Q: A tyrosine on one of the target's helices lies near a phenylalanine on a strand, making an aromatic patch. The target is a DUF3343 domain-containing protein from Oceanirhabdus, or possibly one domain of it: MINEVEYIVILASNNYASLLYKKLLGRKCKITFISAPRSIARSCKKAIKFYKRDLNIVKQEIKNNKLKSKGIYKIEIKNKKINYVLVG

The starting design is a 66-residue minibinder: EDEDEEGAKTIEAAIAKFSRFVDRFFAAHGGGSSSDDSSSSSDEAKFDRKVERLAKAVQRLRAAEE

Predicted starting complex, target first:
């Protein structure tokens, strides 16, 4: 955890999240297909968790495939609580 | 005829199944424009369940390999 900062990207639809996951699997990114936290998205929303070292790759794939992003969130630990900070 | 339970024994096979399923969905729905509400809720629910299962298989195999 303290060695690598994690990020979550939420796409406009679960279809876009699935396509992005497919594309990132081909890029050797260390990614996880997850359910989005309820604090930043409705239930049933899917998201992709990734590390800071892959942030530029994720942004590139979103742009290249013309996906609609609802936001990229940085995962922070603050006062021993998990916070999601919109960064893009 | 469908061997989804045993269809992915390697990470490469699991990724291929995931990719084919996503590709079929996008081909059927015109490349990701999904603002049509006429029958999308049922198809989306089936898509979400299947893609989650396939993605979990990929993630499980990747973890076991590492």
């Amino acid at each position: 955890m303290i060695n690598e900062v994690e990020y979550i990207v939420i796409l406009a639809s679960n279809n876009y999240a699935s396509l992005l996951y497919k594309k990132l699997l081909g890029r050797k990114c260390k990614i996880t297909f997850i359910s989005a936290p309820r604090s930043i998205a409705r239930s049933c929303k899917k998201a992709i968790k990734f590390y800071k070292r892959d942030l530029n790759i994720v942004k590139q794939e979103i742009k290249n495939n013309k996906l609609k992003s609802k936001g990229i969130y940085k995962i922070e630990i603050k006062n021993k609580k998990i916070n999601y900070v919109l960064v893009g | 005829e469908d061997e989804d339970e045993e269809g992915a024994k390697t990470i490469e096979a699991a990724i291929a199944k995931f990719s084919r399923f996503v590709d079929r969905f996008f081909a059927a729905h015109g490349g990701g424009s999904s603002s049509d509400d006429s029958s999308s809720s049922s198809d989306e629910a089936k898509f979400d369940r299947k893609v989650e299962r396939l993605a979990k298989a990929v993630q499980r195999l990747r973890a076991a390999e590492e």

How do the two meet?

A: All structures and outcomes here are computed, not measured. The binder has two helices joined by a loop. The first lies along the target's helix from N15 to L25, while the second covers that patch, the target's Y21 and F33, and reaches its N14 and K46.

Q: In the first step, does F18P/S19E give the binder better affinity?

A: No, far poorer predicted affinity. In the binder's first helix, F18 rests against the target's S18, Y21 and K22, and S19 against its K22. The variant cannot be placed reliably, so its contacts are unknown. Proline removes the aromatic ring and probably disrupts the helix, though the two swaps are not separated.

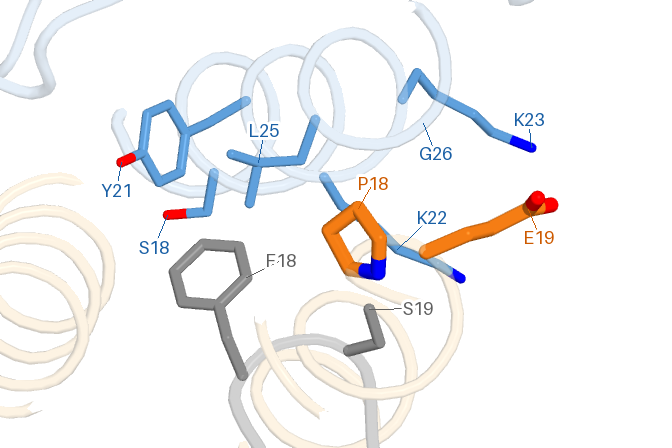
F18P/S19E laid onto the earlier pose near the target's S18, Y21 and K22, with old side chains gray, new ones orange and target residues blue. In every panel, a dashed line is a polar contact in that particular model; the text follows the consensus of the predictions, so the two can differ.

Q: Does A55G help or harm binding?

A: It harms predicted binding badly. A55, in the binder's second helix, nestles against the target's Y21 and F33, and with glycine no dependable pose emerges. That methyl group likely fills space between the rings, and glycine also tends to loosen a helix. The starting design stays.

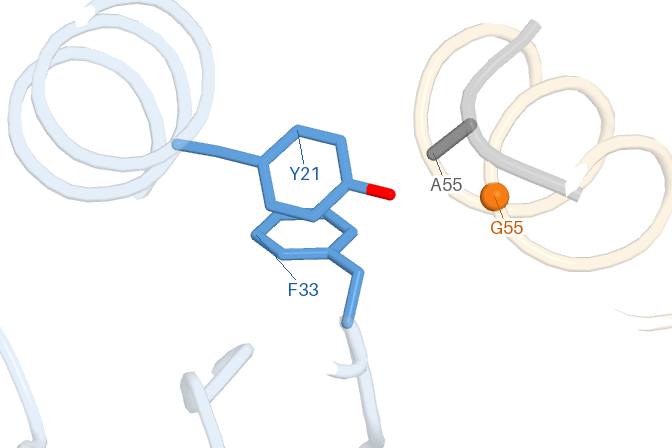
A55G beside the target's Y21 and F33.

Q: Should I expect R24D/G32P to leave binding intact or change it?

A: Expect a change for the better, and this becomes the best design so far. Position 24, in the first helix, has no lasting target contact either way. In the loop, G32 has none, but P32 leans on the target's Y16. The binder's S34 joins it there, and its S33 backbone hydrogen-bonds to the target's S13 and N15, although its F18 and F25 leave the target's S18 and N15. Proline may stiffen the loop into a useful shape, but R24D could contribute too.

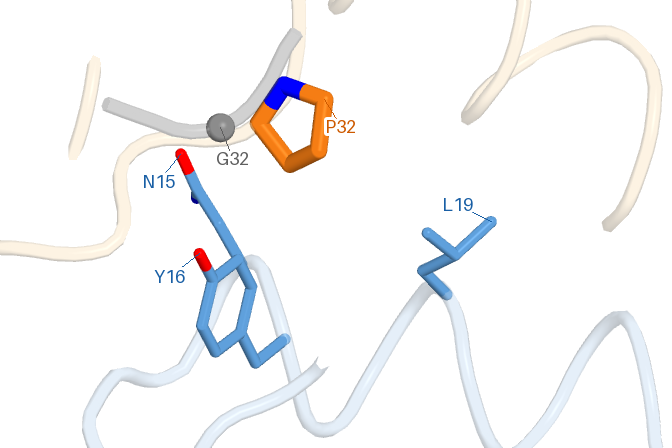
G32P with the target's N15, Y16 and L19.

Q: Does the binder bind better with K17L/S33E?

A: No, worse in the prediction. Position 17, in the first helix, stays off the target. In the loop, E33 forms a salt bridge with the target's K66 in place of the backbone bonds to its S13 and N15, and the binder's S34 leaves the target's Y16. The bridge and some extra first-helix packing apparently do not make up for the loop's lost hold.

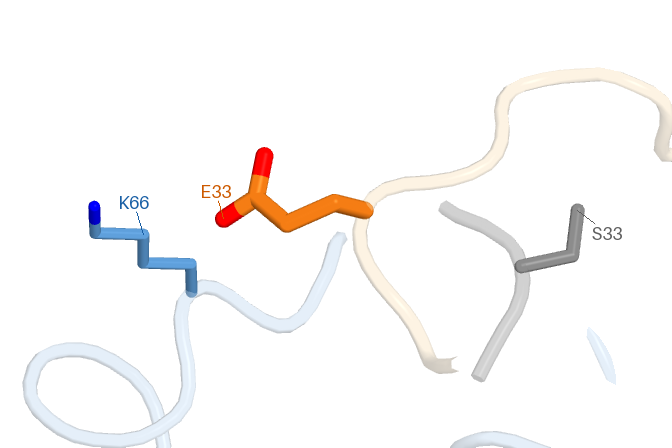
S33E near the target's K66, with the old binder laid onto the new pose.

Q: After S33H/Q59I, does it bind more or less avidly?

A: Less avidly, the modelling suggests. H33 trades serine's backbone bonds for contacts with the target's Y16, N65 and K66, and the binder's S34 again leaves Y16. In the second helix, Q59 hydrogen-bonds to the target's Y21 and F33 backbone, whereas isoleucine, with no polar tip, only rests on its T32. Either swap could be responsible.

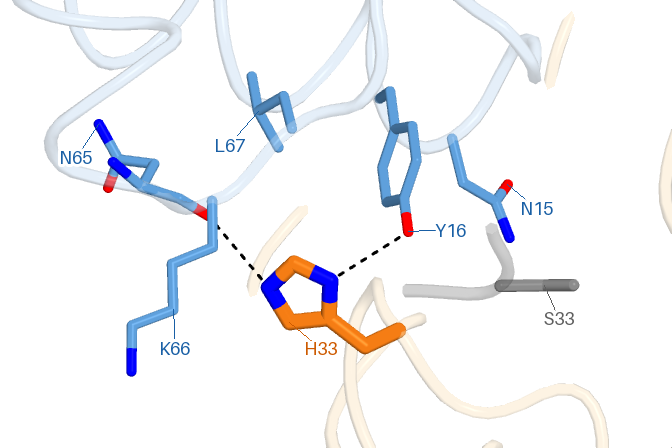
S33H among the target's N15, Y16, N65, K66 and L67.

Q: Will D36E/E52D let it engage the target more strongly?

A: No, less strongly, as computed. The loop's D36 forms a salt bridge with the target's K45. The longer E36 loses it, though it still touches the target's S13 and bonds to the N14 backbone. The binder's S33 also loses its bond to the target's N15. In the second helix, D52 keeps the bridge to the target's K46, so the loop is the likelier trouble.

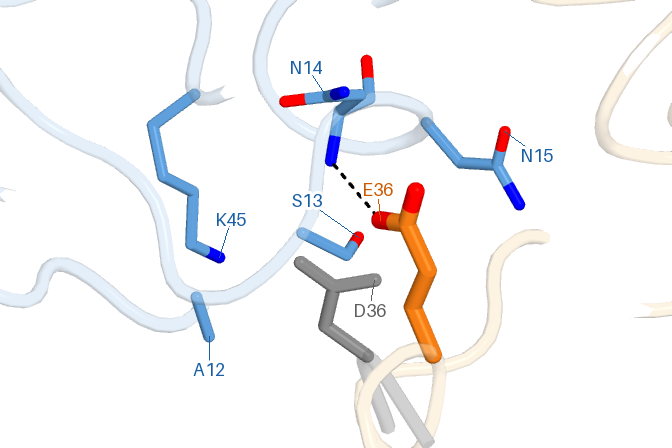
D36E with the target's S13, N14, N15 and K45.

Q: Does S33E alone give better affinity than the best design so far?

A: No, poorer predicted affinity. Glutamate only grazes the target's Y16, the backbone bonds to its S13 and N15 vanish, and the binder's S34 comes away from Y16. This swap is therefore enough for a loss without K17L. Since those bonds come from the backbone, serine's small size may be what lets the loop sit close.

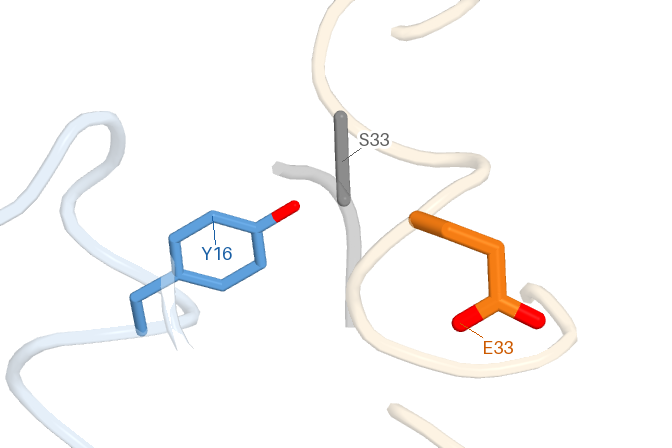
S33E near the target's Y16, with the old binder laid onto the new pose.

Q: Does S35A/E44Q help or harm?

A: Neither, really, in the prediction, so it is not kept. The loop's S35 only brushes the target's S13, while alanine rests on its N15. In the second helix, Q44 hydrogen-bonds to the target's N15 just as E44 does, so that contact seems to need no charge.

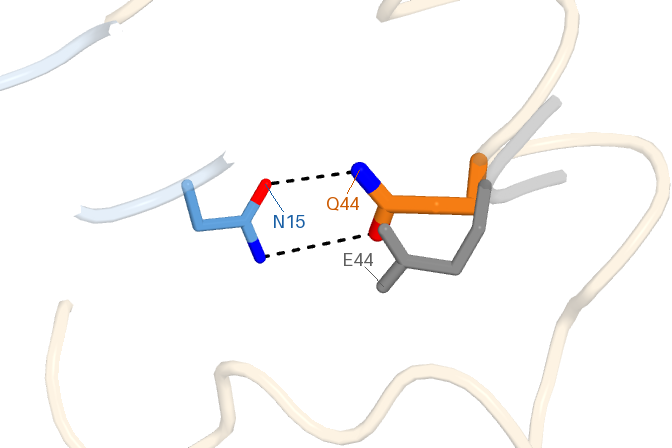
E44Q beside the target's N15.

Q: Should I expect F26S/S34N to leave binding intact?

A: No, expect a change for the worse. F26, in the first helix, covers the target's N15 and L19; serine hydrogen-bonds to N15 but gives up that packing. In the loop, N34 loses serine's contact with the target's Y16, and the binder's S33 loses its backbone bonds. Both the missing ring and the shifted loop may matter.

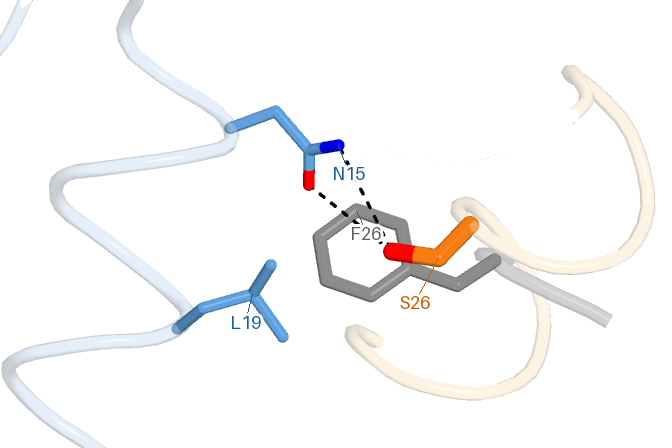
F26S with the target's N15 and L19.

Q: Does it bind better with A45R/D48M?

A: Yes, it is predicted to bind better, and this is now the best design so far. Both swaps are in the second helix, where position 45 makes no consistent target contact before or after. D48 hydrogen-bonds to the target's N14. Methionine gives up that bond but lies against both its N14 and F33, while the binder's E52 gains packing on the target's K46. A flexible nonpolar chain plausibly suits the aromatic patch better than a carboxylate, though A45R may share the credit.

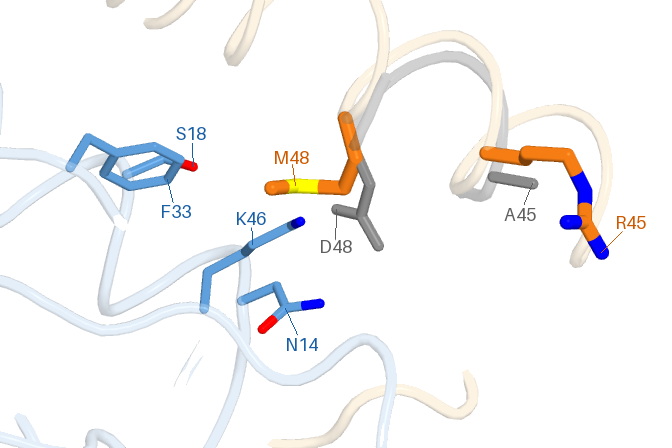
D48M and A45R with the target's N14, S18, F33 and K46.

Q: After E44V/A55G, is binding more or less avid?

A: Much less avid, by the prediction. V44 cannot make glutamate's hydrogen bond to the target's N15. G55 gains a backbone bond to the target's Y21 but loses alanine's packing on Y21 and F33. Since A55G alone is very costly in the starting design, it probably explains much of this.

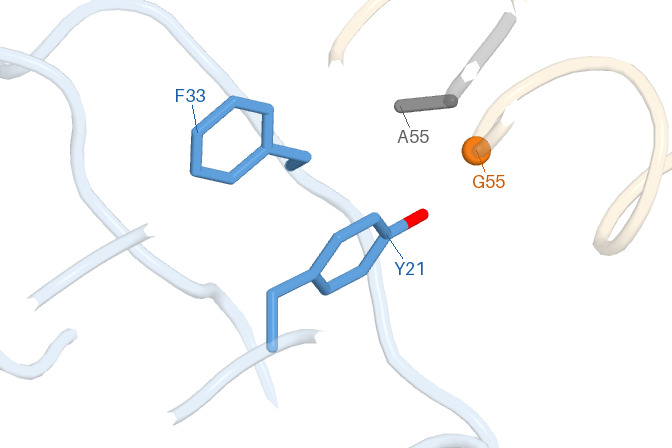
A55G with the target's Y21 and F33.

Q: Will P32T/E52Y let it engage more strongly?

A: No, far less strongly in the model. P32 sits against the target's N15 and Y16; threonine holds neither, and the binder's S33 and S34 lose their contacts too. Y52 reaches the target's F33 but gives up the salt bridge to its K46. The loop's hold and a charge pair disappear together, so the cost cannot be divided between them.

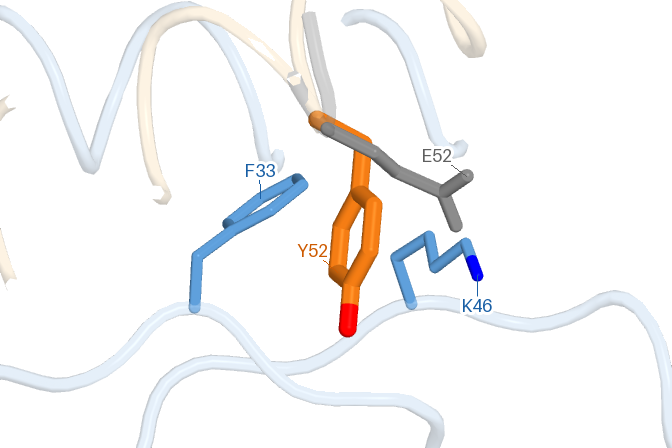
E52Y with the target's F33 and K46.

Q: Does D36Q/V51E improve affinity?

A: No, predicted affinity is far poorer, and the variant finds no trustworthy placement. D36 lies against the target's S13 and N14 and pairs with its K45, a salt bridge that neutral glutamine cannot make. V51, in the second helix, presses on the target's F33, where glutamate would put a charge against a nonpolar ring. Either could be damaging.

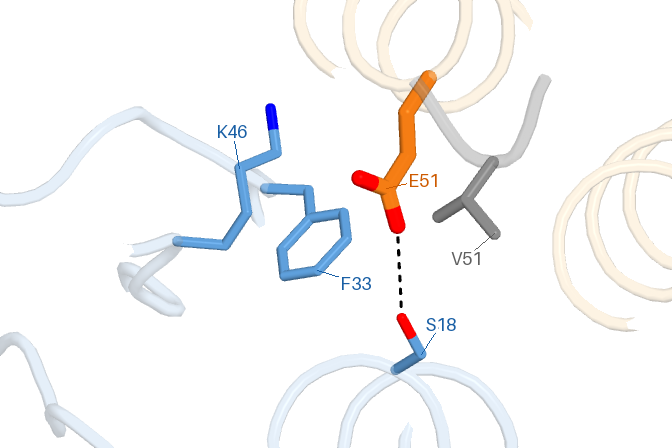
V51E with the target's S18, F33 and K46.

Q: Does E1S help or harm?

A: It helps predicted binding and is carried forward in the best design so far. Neither glutamate nor serine at the binder's N-terminus keeps contact with the target. The swap removes a negative charge, but the contacts do not explain the gain.

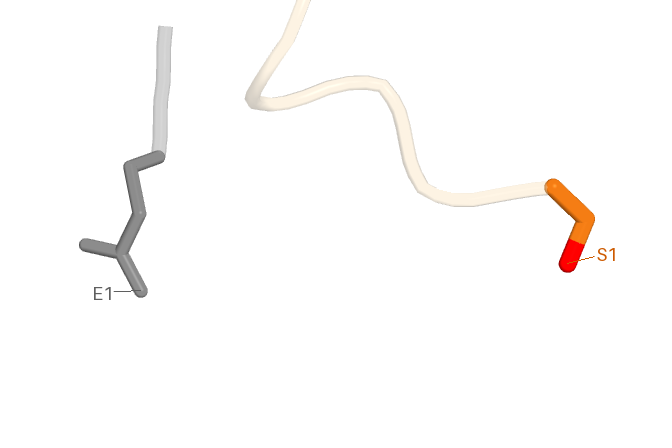
E1S, with the old binder laid onto the new pose and no target residue close enough to draw.

Q: Should I expect Q59T to leave binding intact or change it?

A: Expect it to stay about intact, so Q59 remains. Glutamine hydrogen-bonds to the target's Y21 and F33 backbone and rests on its T32, while the shorter threonine only skims its Y21, I31 and T32. Those bonds seem dispensable, which points toward S33H as the problem in S33H/Q59I, although isoleucine is never tried alone.

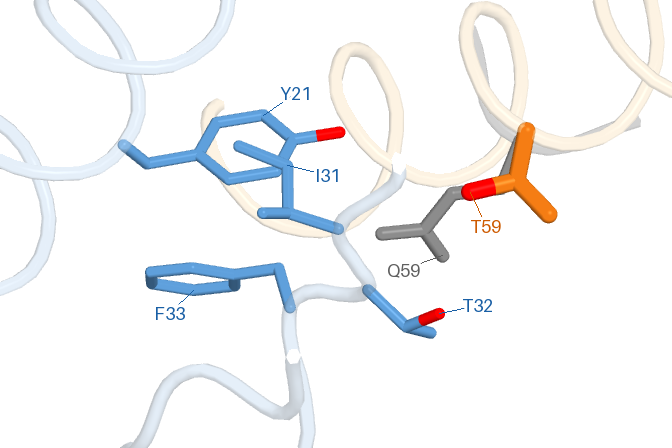
Q59T with the target's Y21, I31, T32 and F33.

Q: Does it bind better with D2E/S33E?

A: No, predicted binding is worse. Position 2, near the binder's N-terminus, stays clear of the target. E33 again loses the backbone bonds to the target's S13 and N15 and hardly reaches its Y16. The binder's D36 also loosens from the target's S13 and N14, and its F26 from L19, consistent with glutamate unseating the loop.

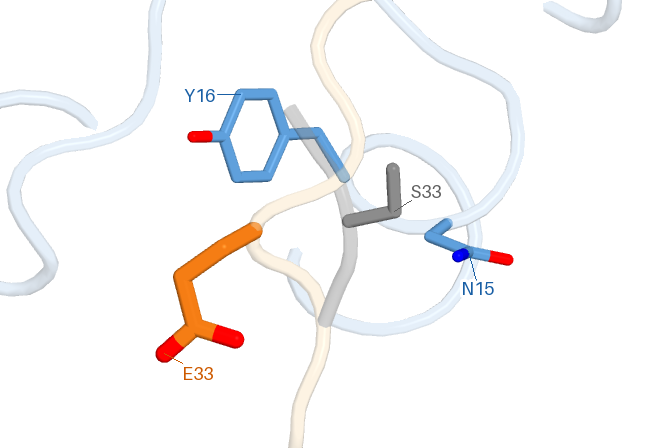
S33E with the target's N15 and Y16.

Q: After D23S/E52D, does it bind more or less avidly?

A: Apparently neither; modelled binding looks unchanged, and the swaps are not kept. In the first helix, S23 replaces a salt bridge to the target's K22 with a hydrogen bond. D52 packs less against the target's K46 but preserves that bridge. Both lysines keep a polar partner, which may be enough.

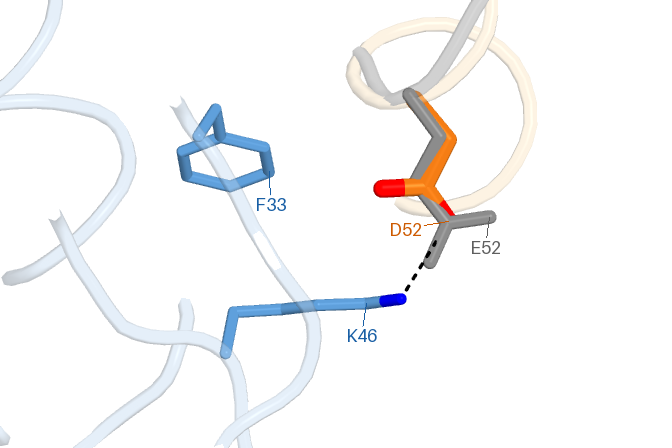
E52D with the target's F33 and K46.

Q: Will S35A/D36E let it engage more strongly?

A: No, less strongly, as predicted. A35 loses serine's faint touch on the target's A12 and S13. E36 only brushes S13, losing the bond to the target's N14 backbone and the bridge to its K45, while the binder's S33 lets go of the target's N15. With S35A tolerated in an earlier pair, glutamate's extra length is the likelier cause.

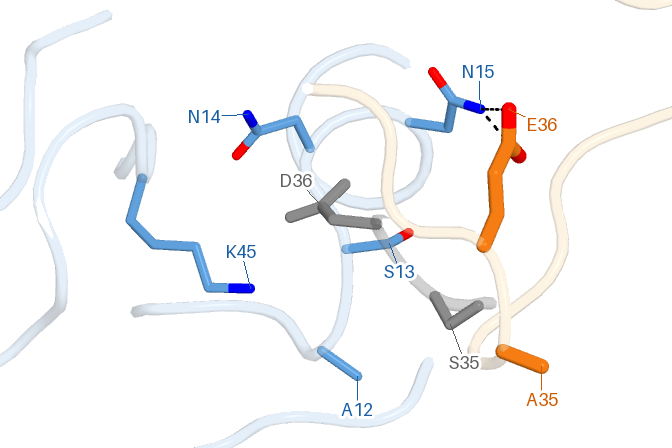
D36E and S35A with the target's A12, S13, N14, N15 and K45.

Q: Which design is best overall?

A: The one carrying E1S/R24D/G32P/A45R/D48M, predicted to bind far better than the start, with a confidently modelled interface: SDEDEEGAKTIEAAIAKFSRFVDDFFAAHGGPSSSDDSSSSSDERKFMRKVERLAKAVQRLRAAEE

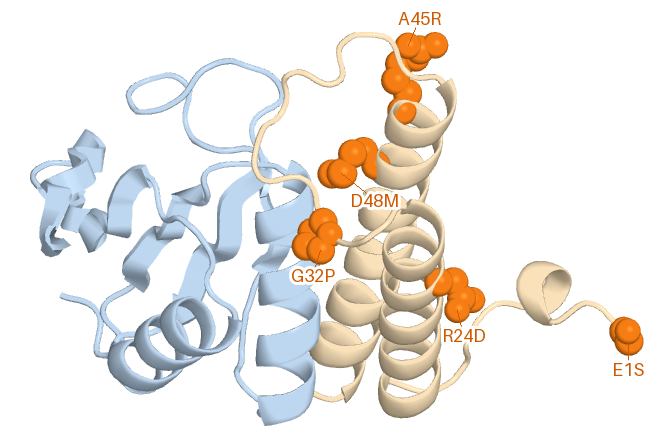
The whole final complex, with the target pale blue, the binder pale orange and side chains that differ from the start as orange spheres.

Q: What does this target want from a binder?

A: The predictions favor nonpolar cover for the target's Y21 and F33, supplied by the binder's A55, V51 and M48. Along the target's helix, they favor keeping the binder's aromatic F18 and F26. Of these positions, only 55 is tested alone.

They also favor a loop seated against the target's S13 to Y16, with proline at binder position 32, serine at 33, probably serine at 34, and a short aspartate at 36 for the target's K45. Either acid at binder position 52 seems to suit the target's K46, while 23, 35 and 59 tolerate the small replacements tried. Serine is favored at position 1, for no visible reason.

The clearest things to avoid are glycine at binder position 55 and glutamate at 33. Paired swaps also caution against histidine at 33, proline at 18, a charge at 51, a longer side chain at 36, and giving up the proline at 32 or the acid at 52.